Substitutions in a nanobody against 8-oxo-dGTP diphosphatase

The target was 8-oxo-dGTP diphosphatase from Lachnospiraceae: MYVNEMTELMNICMIYDNHGNVLLQNRRKKNWAGVAFPGGHVEKGEALVPSVIREIKEETGLDIREVKLCGVKEWFRDGVRCMVFFYKTSCFSGTLQSSEEGEVFWAPIDKISEYPLAKDFEKNLELFHSEEISELFYEAGEKHILKKY

The starting nanobody, numbered sequentially along its chain, was: QVQLQESGGGLVQAGGSLRLSCAASGRTSSLAAVGWFRQAPGKEREFVAAIIRVIDLTKYVDSVKGRFTISRDNSKNTVYLEMNSLKPEDTAVYYCGARISYSGETSNPDAYDYWGQGTQVTVSS

In silico complex, binder last:
């Protein structure tokens, strides 16, 4: 016997150019405070790749292609499994335009620490560069123990 | 936690080529960057090249641009330095360094957490 699980599905995308820059967003909403990669929620019934393409278009004005899933981050909140799907791409077109979600801007990756990064931002970068892990899993409970798979 | 082992050094004539390897073992998934530094006798360790893993961004000191190429092979946890058009002034012990943080200057040896033993490169005129 199996039991259904309530889920909240989200995405982010690291968009990078061939000059060493990544696209960041200075988010204005307090529940996602700090500088992070752009992204948002997967809508009900929406496939994952179309979702991240839509979110990036809405938040940055860019049309992205050839997105690659790099891994997932998971935690639990009020009995709900929260999942963020981490994508990356260097294939984009269009003109950058900020949205009400926050200002978007290019930043050199080797100066990333100069920004007021969202919690765990640097830890999350491991999903983009590791061939050995594809999952950051925070166990339910008060300790929030992190496991990597 | 991370061990680095360089190889591929040797004696070569000016204008020649060498390929250095830096094999990494241990908790390599946490590494943010791998760099090559060199130290000639009586001089301080100087930056040569680095690769920042998250987007494979490569950086080089100006004196080696167009001659040296840094690359990596994830399946072997190995970073390479292909050195072409070698000059006598490239003679040095070459060190592989690795760092776990994206903080700090990539060209600054103090930003690196792990070091190999070094491999000698000698370029004769």
């Amino acid at each position: 016997m199996y039991v259904n699980e309530m889920t909240e599905l989200m995405n982010i995308c690291m968009i990078y150019d061939n000059h060493g820059n990544v696209l960041l967003q200075n988010r204005r909403k307090k529940n996602w405070a700090g500088v992070a990669f752009p992204g948002g929620h997967v809508e009900k019934g929406e496939a994952l790749v179309p979702s991240v393409i839509r979110e990036i278009k809405e938040e940055t004005g860019l049309d992205i292609r050839e997105v690659k899933l790099c891994g997932v981050k998971e935690w639990f909140r009020d009995g709900v499994r929260c999942m963020v799907f981490f994508y990356k791409t260097s294939c984009f077109s269009g003109t950058l335009q900020s949205s009400e979600e926050g200002e978007v801007f290019w930043a050199p990756i080797d100066k990333i620490s100069e920004y007021p990064l969202a919690k765990d931002f640097e830890k999350n970068l491991e999903l983009f560069h590791s061939e050995e892990i594809s999952e950051l899993f925070y166990e339910a409970g008060e300790k929030h123990i992190l496991k990597k798979y | 936690q991370v061990q680095l082992q360089e190889s591929g050094g040797g004696l070569v004539q000016a204008g020649g080529s060498l390929r250095l390897s830096c094999a990494a073992s241990g908790r390599t998934s946490s590494l943010a960057a791998v760099g090559w530094f060199r130290q000639a006798p009586g001089k301080e360790r100087e930056f040569v090249a680095a690769i920042i893993r998250v987007i494979d961004l490569t950086k080089y000191v100006d004196s080696v641009k167009g001659r040296f190429t840094i690359s990596r092979d994830n399946s072997k946890n190995t970073v390479y330095l292909e050195m072409n058009s070698l000059k006598p002034e490239d003679t040095a012990v070459y060190y592989c360094g690795a760092r776990i943080s994206y903080s700090g200057e990539t060209s600054n040896p103090d930003a690196y957490d792990y070091w190999g033993q070094g491999t000698q490169v000698t370029v004769s005129s």

All structures and binding effects here were computed rather than measured, and they may be mistaken.

1. The S30R/I55L mutant was predicted to lose binding strength against the reference, the best design so far, here the starting nanobody. In CDR1, Ser30 had grazed the target's Glu126 and His129, while Arg30 grazed Glu126 and Lys148. In CDR2, Leu55 kept isoleucine's packing against the target's Tyr16, Gly20 and Ile109 but lost Met14. Altered branching may have loosened this hydrophobic fit, although neither substitution was tested alone.

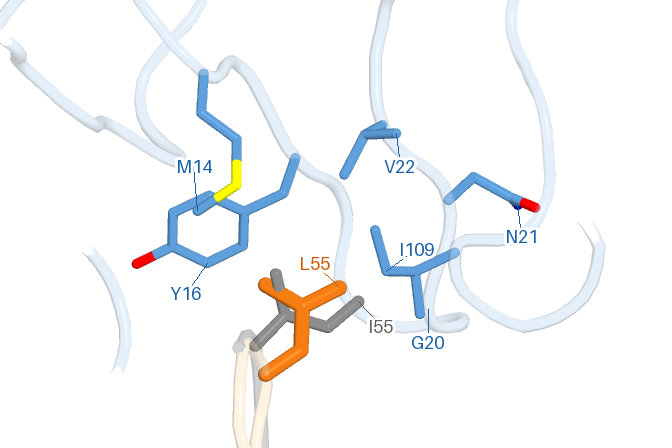
I55L, with the old side chain in gray, the new in orange, and target residues including Met14, Tyr16, Gly20 and Ile109 in blue. The close-ups each come from a single predicted structure, whose polar contacts are dashed; only those that persist from model to model count as bonds in the text.

2. After I52P, the predicted affinity was far lower. Ile52 in CDR2 had rested against the target's Asp110, and the mutant could not be placed reliably on the target. Proline restricts the backbone and lacks an amide hydrogen, so it may have distorted the loop.

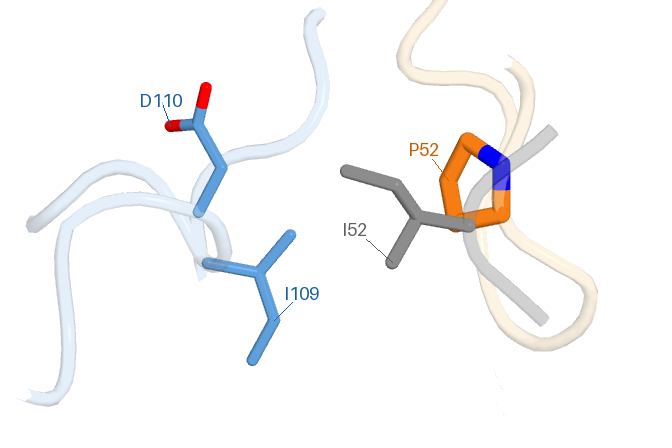
I52P beside the target's Ile109 and Asp110.

3. Relative to the reference, L57Y made the nanobody a better predicted binder. Leu57 in CDR2 had touched only the target's Gly20, whereas Tyr57 also reached His19 and Ile109. The broad ring probably covered this surface more fully, and neighboring CDR2 residues gained packing too, although hydrogen bonds to the target's His129 were lost. This mutant became the reference.

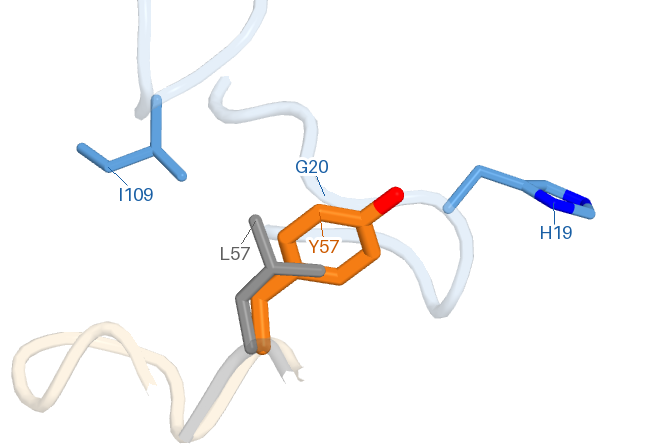
L57Y with the target's His19, Gly20 and Ile109.

4. Set against that reference, the Y57R mutant was computed to bind far more weakly. The binder's Arg57 retained contact with the target's Ile109 but gave up His19 and Gly20. A flexible, charged chain seemed a poor replacement for a ring lying against that loop.

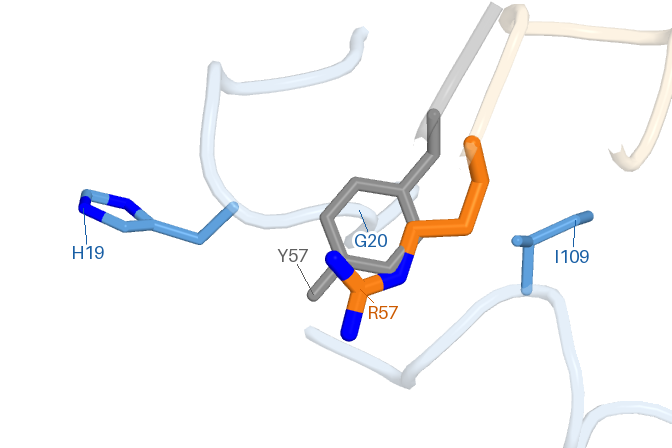
Y57R with the target's His19, Gly20 and Ile109.

5. There was reason to expect that V54A strengthened binding. Val54 in CDR2 had nestled among the target's Met14, Ile109, Leu125, Phe128 and His129. Ala54 kept only Phe128 of these, but its backbone formed a hydrogen bond to the target's Lys88, while the binder's Leu31 and Arg53 gained hydrogen bonds to His129. The smaller side chain may have let the loop settle more comfortably. V54A was carried forward.

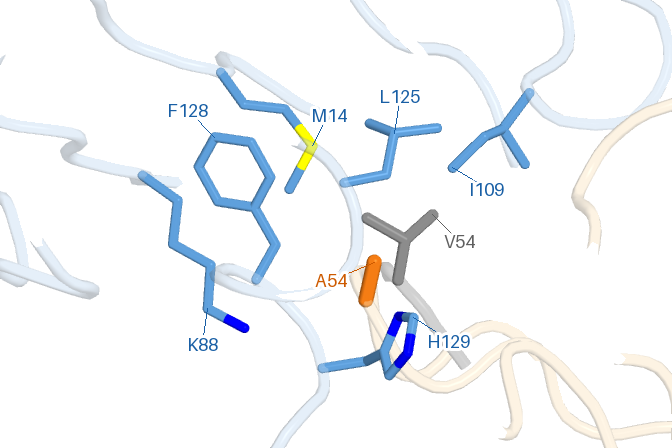
V54A among the target's Met14, Lys88, Ile109, Leu125, Phe128 and His129.

6. The E105A mutant kept roughly the predicted binding strength of the reference. Glu105 in CDR3 had sat near the target's similarly charged Asp110, which Ala105 merely brushed. Any relief of repulsion may have been offset as the binder's Thr106 lost its packing against that aspartate. The substitution was not kept.

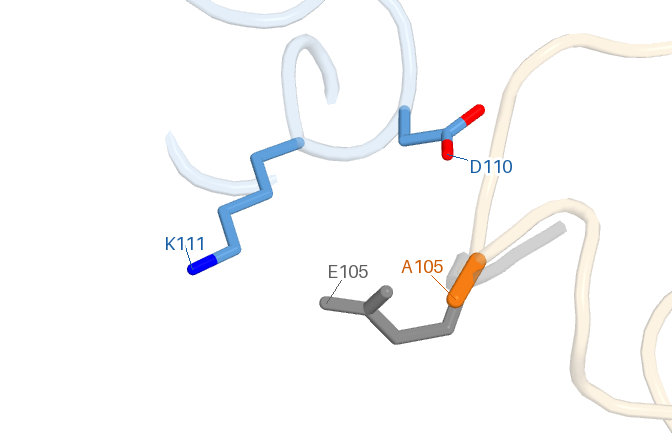
E105A near the target's Asp110 and Lys111.

7. After S101L, the modelled affinity was about the same. Ser101 in CDR3 had hydrogen-bonded to the target's Glu122, which the nonpolar Leu101 hardly touched. New contacts perhaps compensated: the binder's Ser103 met the target's Ser113, and the binder's Gly104 formed a backbone hydrogen bond with the target's Asp110. The reference stayed unchanged.

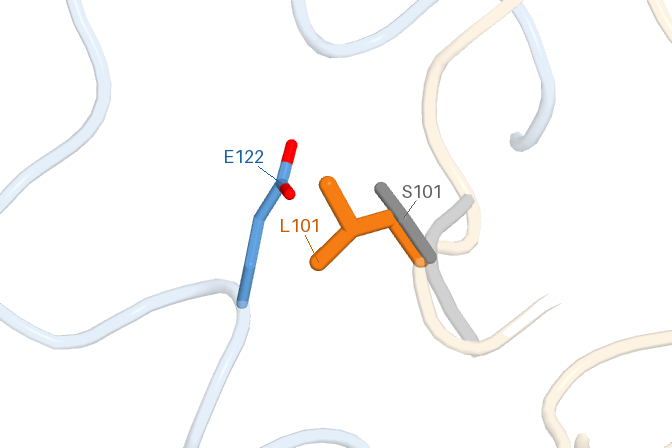
S101L beside the target's Glu122.

8. Compared with the reference, I55V/T106L gave a poorer predicted binder. The shorter Val55 in CDR2 lost the target's Gly20. In CDR3, Thr106 had packed against and hydrogen-bonded to the target's Asp110, whereas Leu106, lacking a hydroxyl, found no lasting contact. The salt bridge from the binder's Lys59 to Asp110 also disappeared. Either substitution could have been responsible.

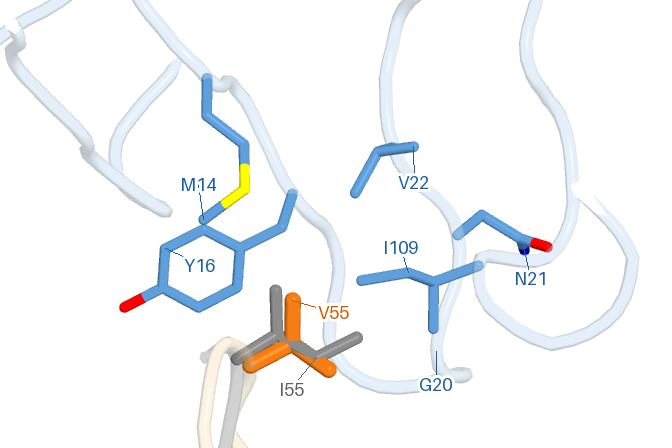
I55V with target residues including Met14, Tyr16, Gly20 and Ile109.

9. The R53T/I55P mutant was expected to bind far more weakly than the reference. In CDR2, Arg53 had leaned on the target's His129 and hydrogen-bonded to its backbone, while Ile55 had covered the patch around the target's Met14 and Tyr16. No dependable bound structure emerged, so lost side-chain contacts and a loop strained by proline remained only possible explanations.

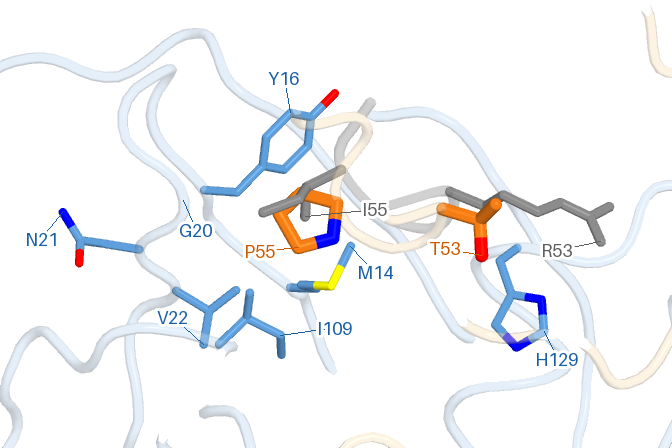
R53T/I55P with target residues including Met14, Tyr16, Ile109 and His129.

10. There was reason to expect that A54L weakened binding. The binder's Leu54 reached the target's Met14, Ile109 and Leu125 as well as Phe128, but lost alanine's backbone hydrogen bond to Lys88. The bond from the binder's Leu31 to the target's His129 went too. As with valine, extra hydrophobic contact apparently came at the expense of backbone placement.

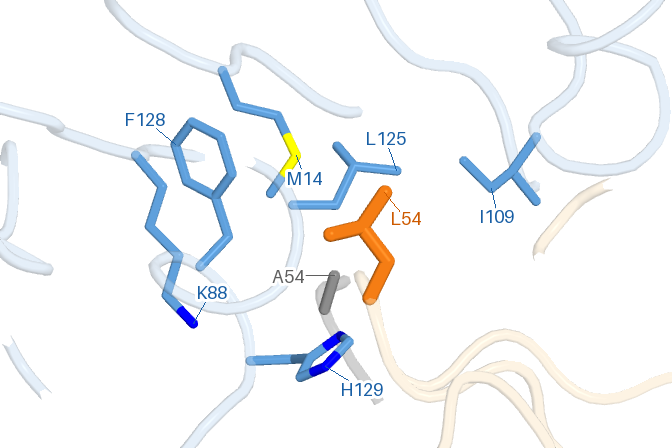
A54L among target residues including Met14, Lys88, Ile109, Leu125 and Phe128.

11. The interaction made by the L31I/T106S mutant was predicted to gain strength over the reference. In CDR1, Ile31 lost leucine's backbone hydrogen bond to the target's His129 and only skimmed that residue. In CDR3, Ser106 shed threonine's packing against the target's Asp110 but preserved the hydrogen bonds. Elsewhere, the binder's Thr28 gained a hydrogen bond to the target's Glu132, and the binder's Ile52 and Ala54 gained packing against Asp110 and His129, respectively. The benefit may therefore have been indirect, and neither substitution could be credited alone. Both entered the reference.

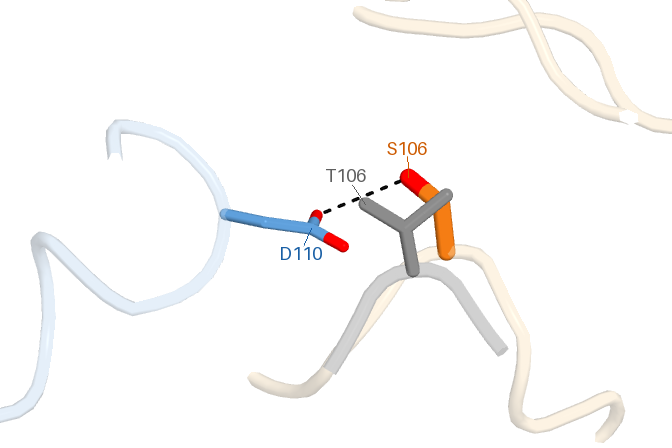
T106S beside the target's Asp110.

12. After Y57I, the computed affinity was lower. The binder's Tyr57 had lain against the target's His19 and Gly20, whereas Ile57 met Asn18 instead. A salt bridge from the binder's framework Arg72 to the target's Glu131 was also lost. Like leucine and arginine, isoleucine missed His19, suggesting that the ring suited this loop better.

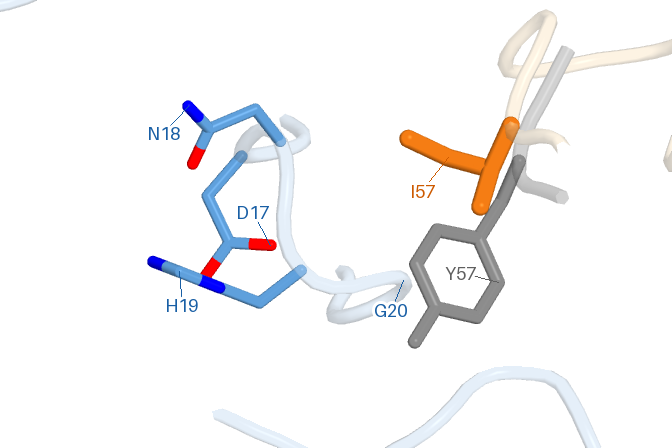
Y57I along the target's Asp17, Asn18, His19 and Gly20.

13. Relative to the reference, A54F made the nanobody a far poorer predicted binder. Its Phe54 kept alanine's contacts, including the hydrogen bond to the target's Lys88, and added Met14 and Ile109. However, the binder's Tyr102 lost its packing against the target's Ile109 and His129, as did the binder's Ile52 against the target's Asp110. The ring probably crowded its neighbors, a cost that keeping the Lys88 bond could not cover.

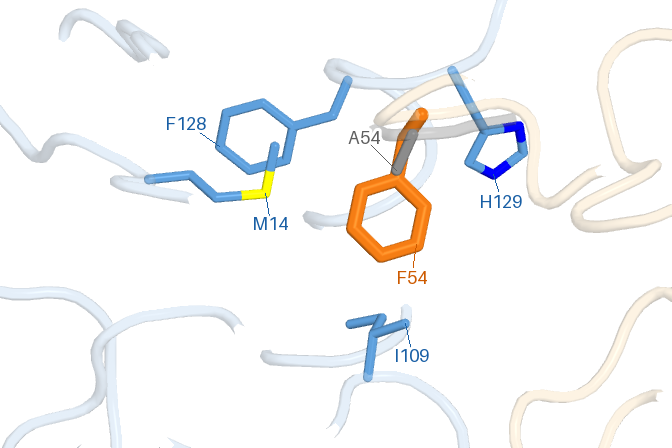
A54F among the target's Met14, Ile109, Phe128 and His129.

14. Against the same reference, the A54Y mutant was modelled as binding far more weakly. The binder's Tyr54 retained the target's Lys88 and His129 but exchanged Phe128 for Ile109. In CDR1, Thr28 and Ser29 lost hydrogen bonds to the target's Glu132, Glu126 and His129. Bulk here again seemed to disturb other parts of the interface.

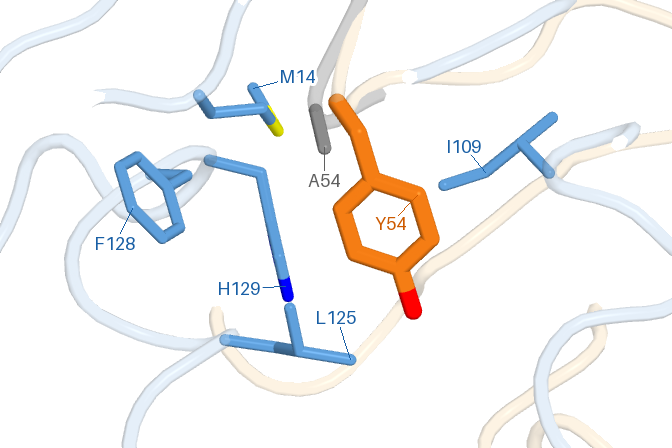
A54Y among the target's Met14, Ile109, Leu125, Phe128 and His129.

15. There was reason to expect that R99P/G104D made binding far weaker. In CDR3, Arg99 had formed a salt bridge with the target's Asp110, and Gly104 had lightly touched Asp110 and Ser113. The mutant's position on the target was uncertain. Removing a positive charge, adding a negative one near Asp110 and stiffening the loop could each have contributed.

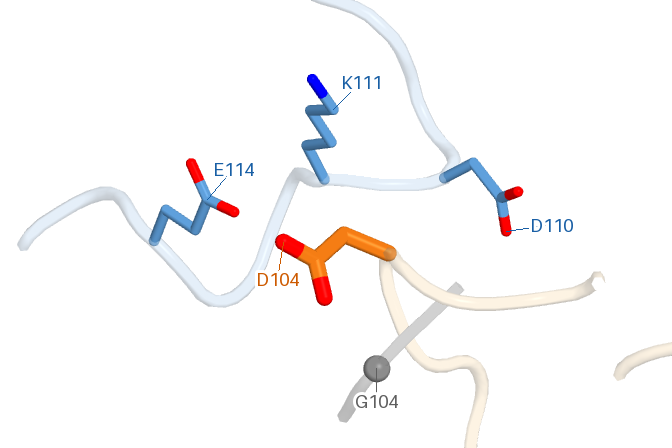
G104D, with the mutant laid onto the earlier design's pose, near the target's Asp110, Lys111 and Glu114.

16. After I52K, the predicted affinity was far lower. Ile52 in CDR2 had packed against the target's Ile109 and Asp110. Although lysine might in principle pair with that aspartate, no convincing bound arrangement was found. Together with the proline result, this suggested that the site depended on isoleucine's shape and nonpolar character.

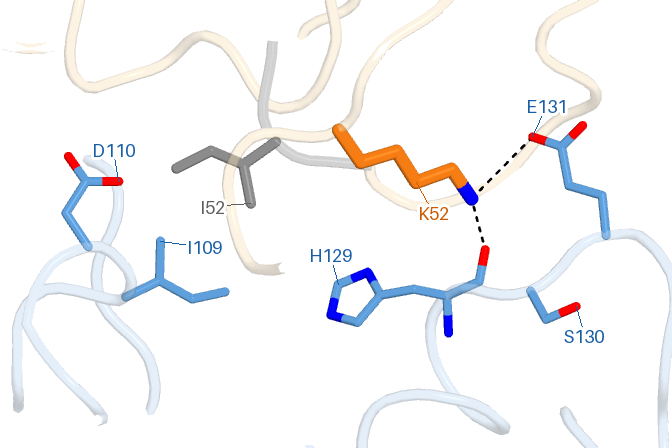
I52K with target residues including Ile109, Asp110 and His129.

The best design overall was mutant 11, which carried L31I/V54A/L57Y/T106S and was predicted to bind far better than the starting nanobody, through a confidently modelled interface. Its sequence was: QVQLQESGGGLVQAGGSLRLSCAASGRTSSIAAVGWFRQAPGKEREFVAAIIRAIDYTKYVDSVKGRFTISRDNSKNTVYLEMNSLKPEDTAVYYCGARISYSGESSNPDAYDYWGQGTQVTVSS

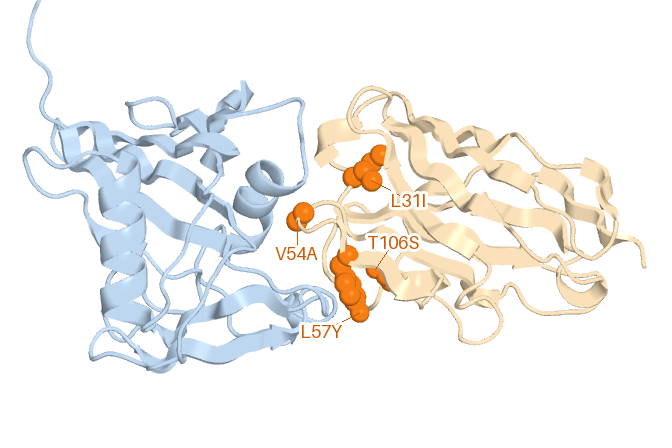
The whole final complex, with the target in pale blue, the binder in pale orange and the L31I/V54A/L57Y/T106S side chains as orange spheres.

The predictions favored a closely fitted CDR2. That meant isoleucine at binder position 52 against the target's Ile109 and Asp110, a small alanine at 54 beside the target's Phe128 and Lys88, and an aromatic tyrosine at 57 over the target's His19 and Gly20. The binder's Arg53 held the target's His129, and the binder's hydrophobic Ile55 covered the target's Met14, Tyr16, Gly20 and Ile109, although these positions were changed only in double mutants.

Around this core, the favored design met the target's acidic residues with positive charges and hydrogen-bond donors. The binder's Lys59, Arg99 and Ser106 engaged Asp110, its Arg72 and Asn74 engaged Glu131, and its Thr28 and Ser29 engaged Glu132 and Glu126. Its Tyr102 added aromatic packing against the target's Ile109, Ile112, Leu125 and His129, while binder positions 101 and 105 tolerated the substitutions tried.

The predictions disfavored larger side chains at binder position 54, especially rings, along with proline or lysine at 52 and loss of the ring at 57. Less directly, they argued against replacing the binder's Ile55 or disrupting the polar contacts around the target's Asp110. Above all, they favored side chains that left the rest of the interface room to fit, even when a larger one touched more of the target.